Changes to a minibinder against a C4 zinc finger domain protein

An isoleucine in one loop of the target stood out, with side chains from two binder helices gathered around it. The target was a topoisomerase DNA-binding C4 zinc finger domain-containing protein from Eubacteriales, possibly a single domain of it, and the binder had 72 residues. All structures were computed, and each verdict on binding was a prediction from a modelled interface, with nothing measured.

Target sequence: MNEFIREGWQDCDNCGKEYLVRKVKYPITDSAHTINCPYCYAIVGKVPKGTDDYDLLTKEEMLRRQEDYNSRPECPECGKKMVIREGYSKFWGCSNFPTCNGSRKIQE

Starting binder: NIQELLKKYFGLDDISLNDFKSFEDFIEYIIKIAEEKIKKMKGKERKEKEKYYKRGIKEIYKEYLRQNEFPQ

That isoleucine, target I28, was met by binder I31, K54, I57 and K58. Beside it, binder Y61 lay against target V24, Y26 and P27, and binder K58 formed salt bridges with target D30 and D53. Farther along, binder R66 paired with target D68, the binder's tail rested on the target helix carrying R65, Q66 and Y69, and binder N18 touched target F97. Each mutant was made from the best design so far, called the reference, and compared with it.

L65->V ranked far worse, and the starting design remained the reference. The leucine, in the binder's third helix, had only grazed target V24, yet with valine the complex could not be modelled with confidence. So small a contact hardly explained this. Valine is shorter and less suited to a helix, so the change may have disturbed the binder's own structure.

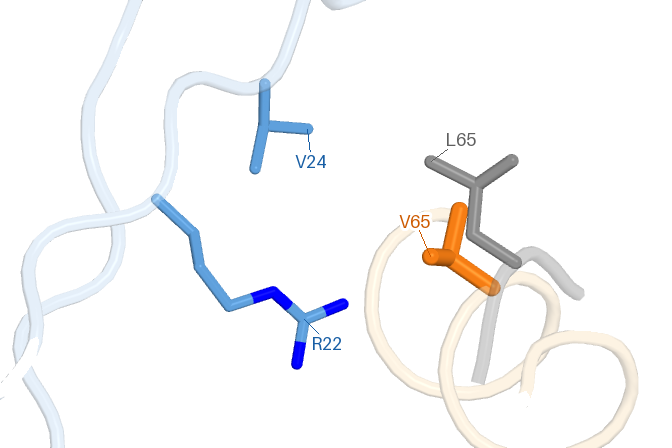
Binder L65->V near target R22 and V24, with the old side chain in gray, the new one in orange and target residues in blue. Dashes in these pictures mark polar contacts in a single prediction; the discussion ignores those that don't recur across predictions.

F70->P ranked better and was carried forward. In the binder's tail loop, the phenylalanine had lain against target Q66 and Y69, whereas proline kept only Y69. A smaller contact did not account for a gain, but proline restricts the backbone and, next to binder P71, may have steadied the tail along the target helix.

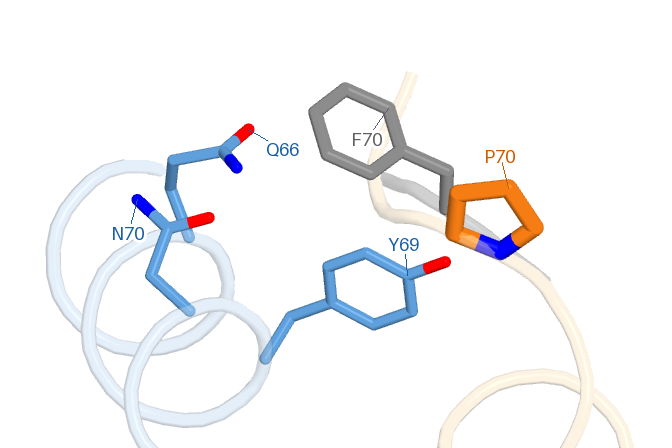
Binder F70->P with target Q66, Y69 and N70.

Q67->E with P70->F was expected to reduce affinity, so the reference stood. Glutamate, near the end of the third helix, kept the glutamine's backbone hydrogen bond to target R72 and its contact with target V83. The restored phenylalanine still met target Y69. However, binder P71 lost target Q66, and binder R66 came close to the like charge of target R65. Undoing the helpful proline could have been enough to cause the decline, leaving the glutamate's share unknown.

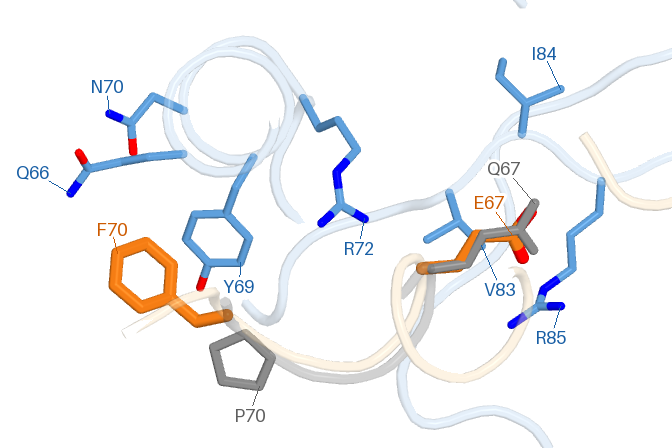
Binder Q67->E and P70->F with target Q66, Y69, R72 and V83.

The mutant combining I31->V and L65->M ranked worse and was dropped. Binder I31, in the second helix, had pressed against target P27 and I28, but the shorter valine only brushed I28. Methionine gave up the leucine's faint touch on target V24 and found no lasting partner. Thinner cover over the hydrophobic loop was a plausible cause, although the two changes could not be separated.

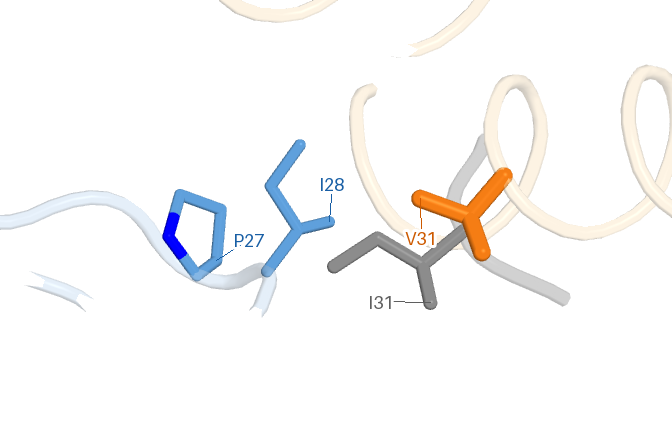
Binder I31->V with target P27 and I28.

S16->D also ranked worse and was not kept. This binder loop serine had hydrogen bonded to the backbone of target E86. Aspartate bonded to the backbone of target Y88 instead and lay against G87 and Y88. The binder's N-terminus picked up target E86 and K90, while binder K62 lost its contact with target D55. The new contacts may have reflected a shifted fit that cost more than it gave.

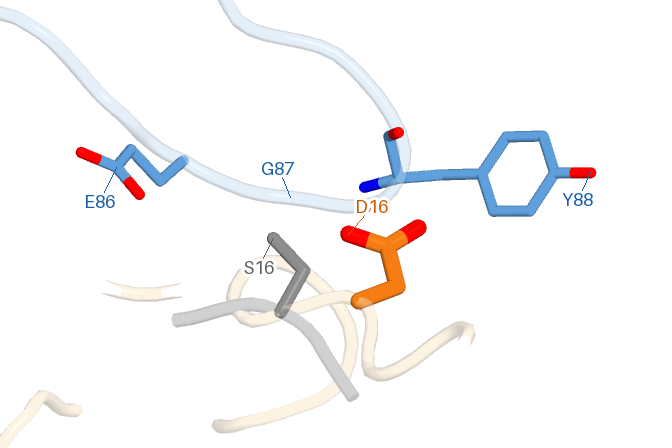
Binder S16->D with target E86, G87 and Y88.

Y64->R was expected to enhance affinity, and this mutant became the reference. The tyrosine, in the third helix, had made no consistent contact with the target. Arginine hydrogen bonded to the backbone of target S95 and F97 and rested against N96. Its long side chain ends in hydrogen bond donors, which probably suited the backbone carbonyls of this loop. Binder L17 also settled against target F97 and P98, and binder N18 against F97, although binder S16 lost its bond to target E86.

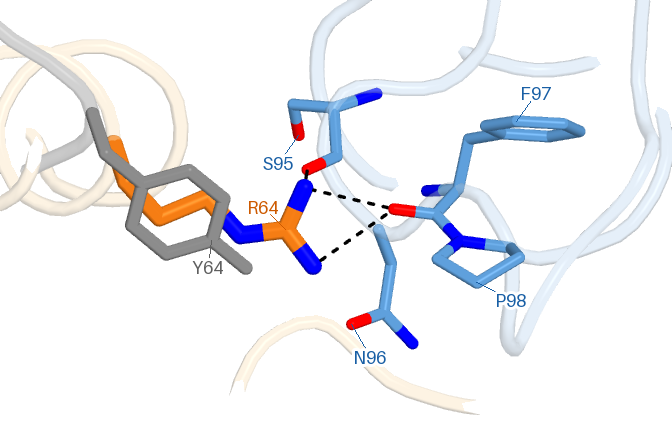
Binder Y64->R with target S95, N96, F97 and P98.

K54->D ranked below the reference and was set aside. From the third helix, the lysine had lain along target I28 and D30 and hydrogen bonded to the backbone of T29. Aspartate still touched I28, but lost that bond and put a negative charge beside D30. Binder Y61 also lost target V24, and the salt bridge from binder K62 to target D55 disappeared. A short acid appeared to be a poor match for this acidic edge of the site.

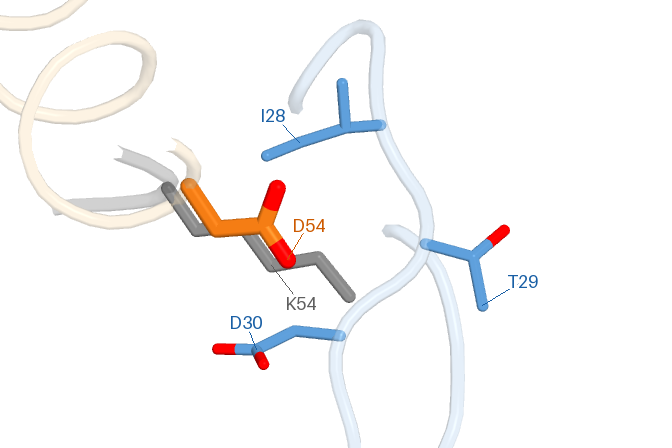
Binder K54->D with target I28, T29 and D30.

Together, N68->G and E69->N ranked better, and both were carried forward. Binder N68, at the end of the third helix, had hydrogen bonded to target S95, including its backbone, while glycine only skimmed target S95 and Y69. At binder position 69, in the tail, both side chains made just a light contact with target Y69. The contacts did not explain the gain. Glycine often ends a helix well and may have eased the turn into the tail, but neither change was tested alone.

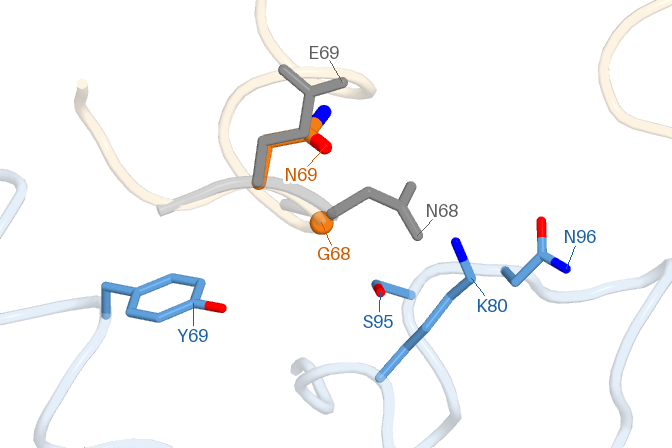
Binder N68->G and E69->N with target Y69 and S95.

Q72->V ranked about level with the reference, which was retained. The glutamine at the binder's C-terminus had hovered at the edge of target W9, L20 and M62. Valine made firmer contact with M62, a reasonable hydrophobic partner, but this brought no predicted benefit.

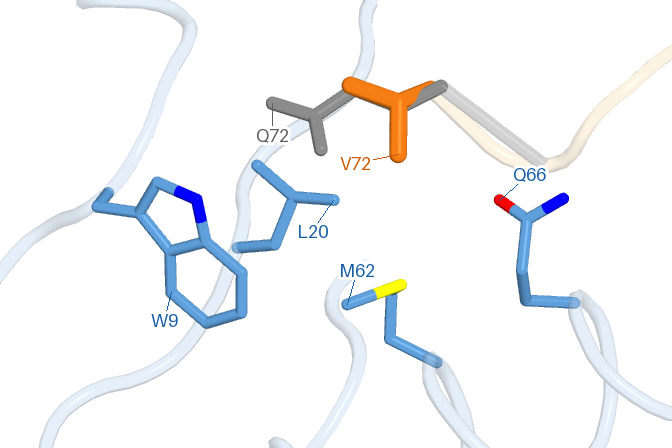
Binder Q72->V with target W9, L20, M62 and Q66.

Q72->M likewise left the expected affinity essentially unchanged and was not adopted. The longer methionine lay against both target L20 and M62, which glutamine had only grazed. With two hydrophobic replacements giving the same result, the chain end seemed to contribute little, perhaps because it was mobile.

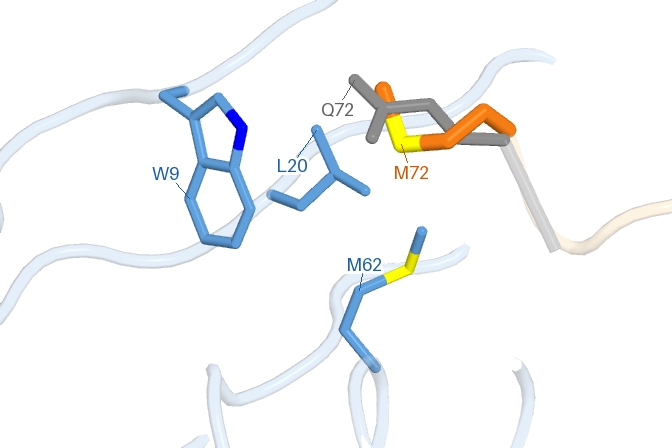
Binder Q72->M with target W9, L20 and M62.

F23->L with Q67->I ranked far worse, and neither was kept. Binder F23, in the second helix, had just reached target P98, and leucine lost that touch. Isoleucine preserved the glutamine's backbone bond to target R72 and its contact with V83. Elsewhere, binder L17, I31 and K54 lost target P98, P27 and D30 respectively, and binder R66 drew near target R65. Such scattered losses suggested that the binder sat differently, though either change could have been responsible.

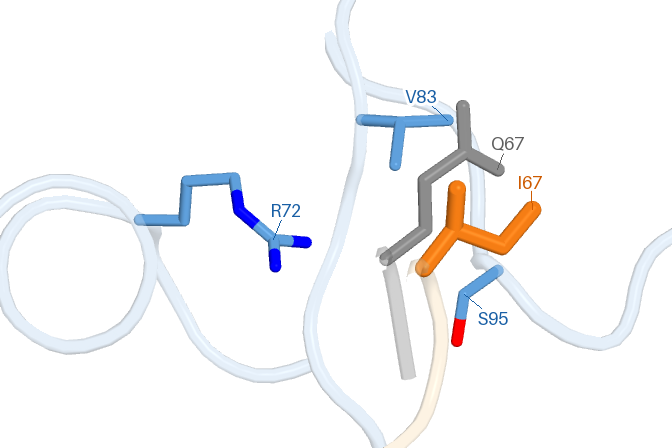
Binder Q67->I with target R72, V83 and S95.

The pair S22->Y and P71->S was expected to reduce affinity greatly and was discarded. At loop position 22, serine had been marginally in touch with target P98 and T99, and tyrosine with P98 alone. Binder P71 had nestled against target M62, R65, Q66 and Y69, with a backbone hydrogen bond to R22, whereas serine merely brushed R22 and Q66. Binder P70 took over the R22 bond and the R65 contact, but binder L17 lost target F97 and P98, and binder K62 lost target D55. Removing the well-seated proline ring was a likely contributor, though it was not tested separately.

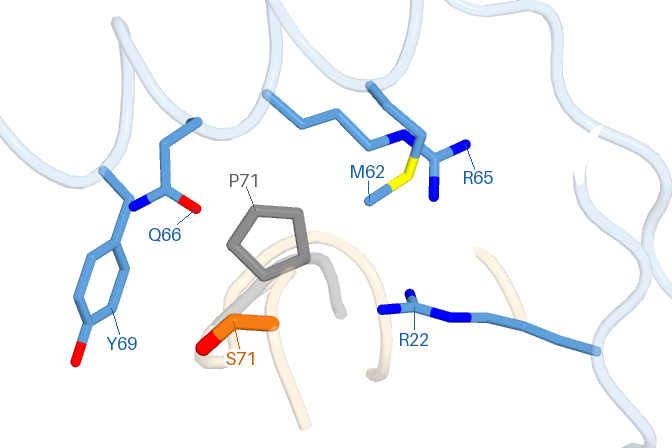
Binder P71->S with target R22, M62, R65, Q66 and Y69.

Q67->S ranked far worse, leaving the reference in place. Serine retained the backbone bond to target R72 and the contact with V83, so the position's own contacts did not explain the drop. Binder R64, however, lost target N96, and binder R66 lost its salt bridge to target D68 and moved from near target R72 toward target R65. That approach to R65 appeared with glutamate, isoleucine and serine alike, suggesting that glutamine helped position this end of the helix.

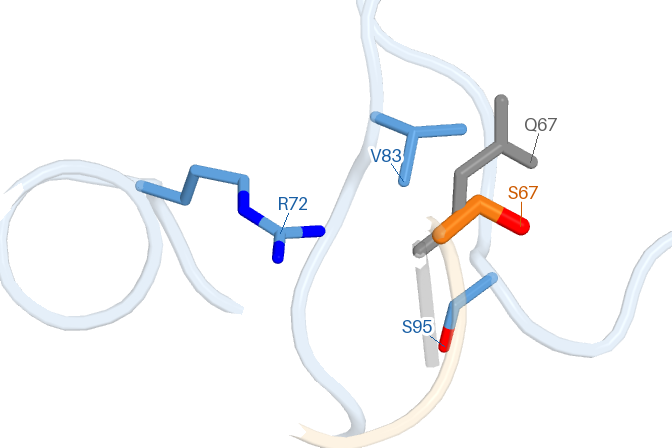
Binder Q67->S with target R72, V83 and S95.

With K21->S the ranking hardly moved, and the reference was kept. Lysine and serine both sat in a binder loop at the fringe of target P98 and T99. Neither the lysine's length nor its charge seemed to be needed there.

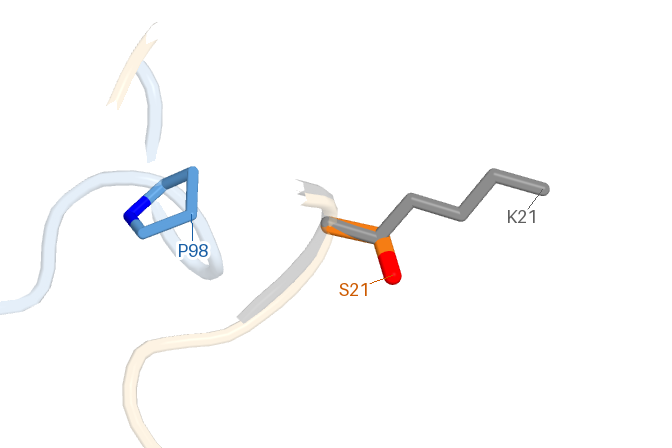
Binder K21->S with target P98.

K21->I was expected to reduce affinity sharply and was rejected. Isoleucine had the same glancing contact with target P98 and T99 as lysine. The losses lay elsewhere, where binder I31, K54 and Y61 gave up target P27, D30 and V24 respectively. Since serine was tolerated, the branched hydrophobic side chain was the likelier problem, perhaps reshaping the binder loop and shifting the helices.

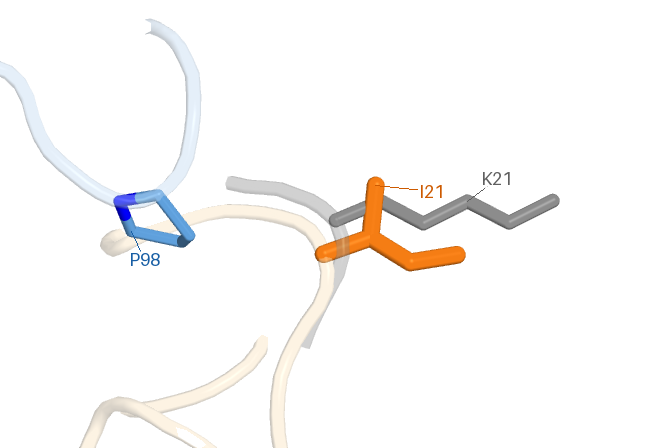
Binder K21->I with target P98.

R64->E ranked far worse, so arginine stayed. Glutamate formed a salt bridge with target R85, but gave up the hydrogen bonds to the backbone of target S95 and F97 and the contact with N96. Binder L17 lost target P98 and binder N18 lost F97, while binder S16, N18 and S22 found target E86, F91 and P98 respectively. A carboxylate cannot donate hydrogen bonds to carbonyls, and the new ion pair apparently did not compensate.

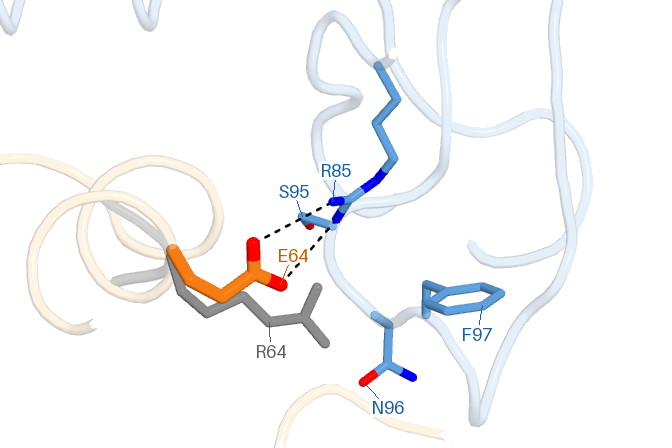
Binder R64->E with target R85, S95, N96 and F97.

N18->D ranked much the same as the reference and was not taken up. In this binder loop, asparagine had hydrogen bonded to target R85 and rested against F97. Aspartate kept the F97 contact and turned the bond into a salt bridge, whose benefit may have been offset by the cost of stripping water from a charged group.

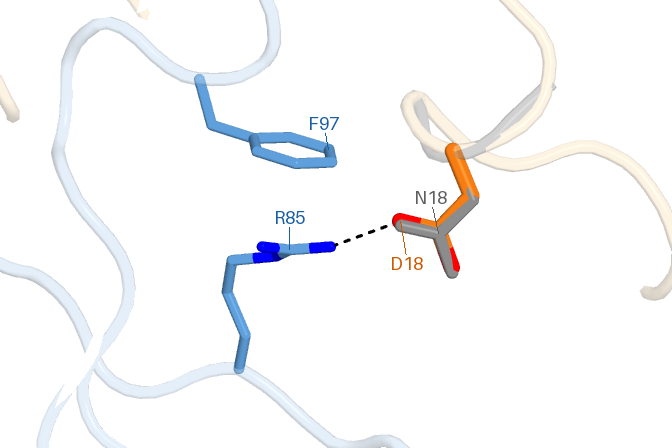
Binder N18->D with target R85 and F97.

The best design overall carried Y64->R, N68->G, E69->N and F70->P. It ranked far better than the start, and its interface was predicted with confidence.

Final binder: NIQELLKKYFGLDDISLNDFKSFEDFIEYIIKIAEEKIKKMKGKERKEKEKYYKRGIKEIYKERLRQGNPPQ

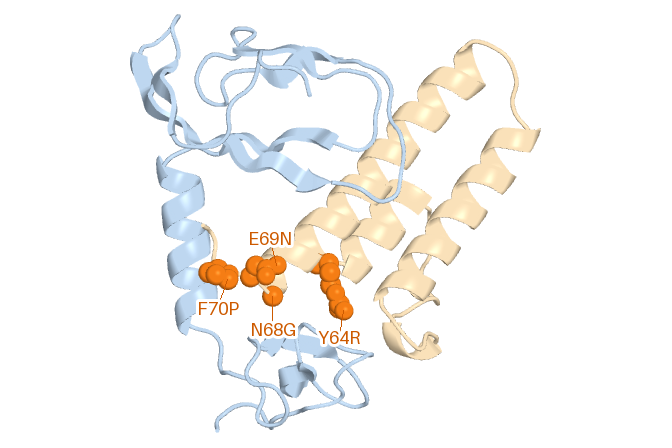
The final complex, with the target in pale blue, the binder in pale orange and the side chains that differ from the start as orange spheres.

The predictions favored hydrophobic cover over target V24, Y26, P27 and I28, supplied by binder I31, I57 and Y61, with long, positive side chains at binder K54, K58 and K62 facing target D30, D53 and D55. At the target loop from S95 to P98, they favored arginine at binder position 64 as a donor to the backbone, supported by binder L17 and by asparagine or aspartate at 18. Along the target helix, the preferred arrangement had binder R66 paired with target D68, glutamine at binder 67, and a glycine and asparagine leading into prolines at 70 and 71.

The predictions disfavored acids at binder positions 16, 54 and 64, valine at 65, serine at 67 and isoleucine at 21. Hydrophobic additions at binder 72 earned nothing. Added contacts or salt bridges did not reliably raise the ranking, and even positions on the fringe of the interface needed side chains that preserved the modelled fit.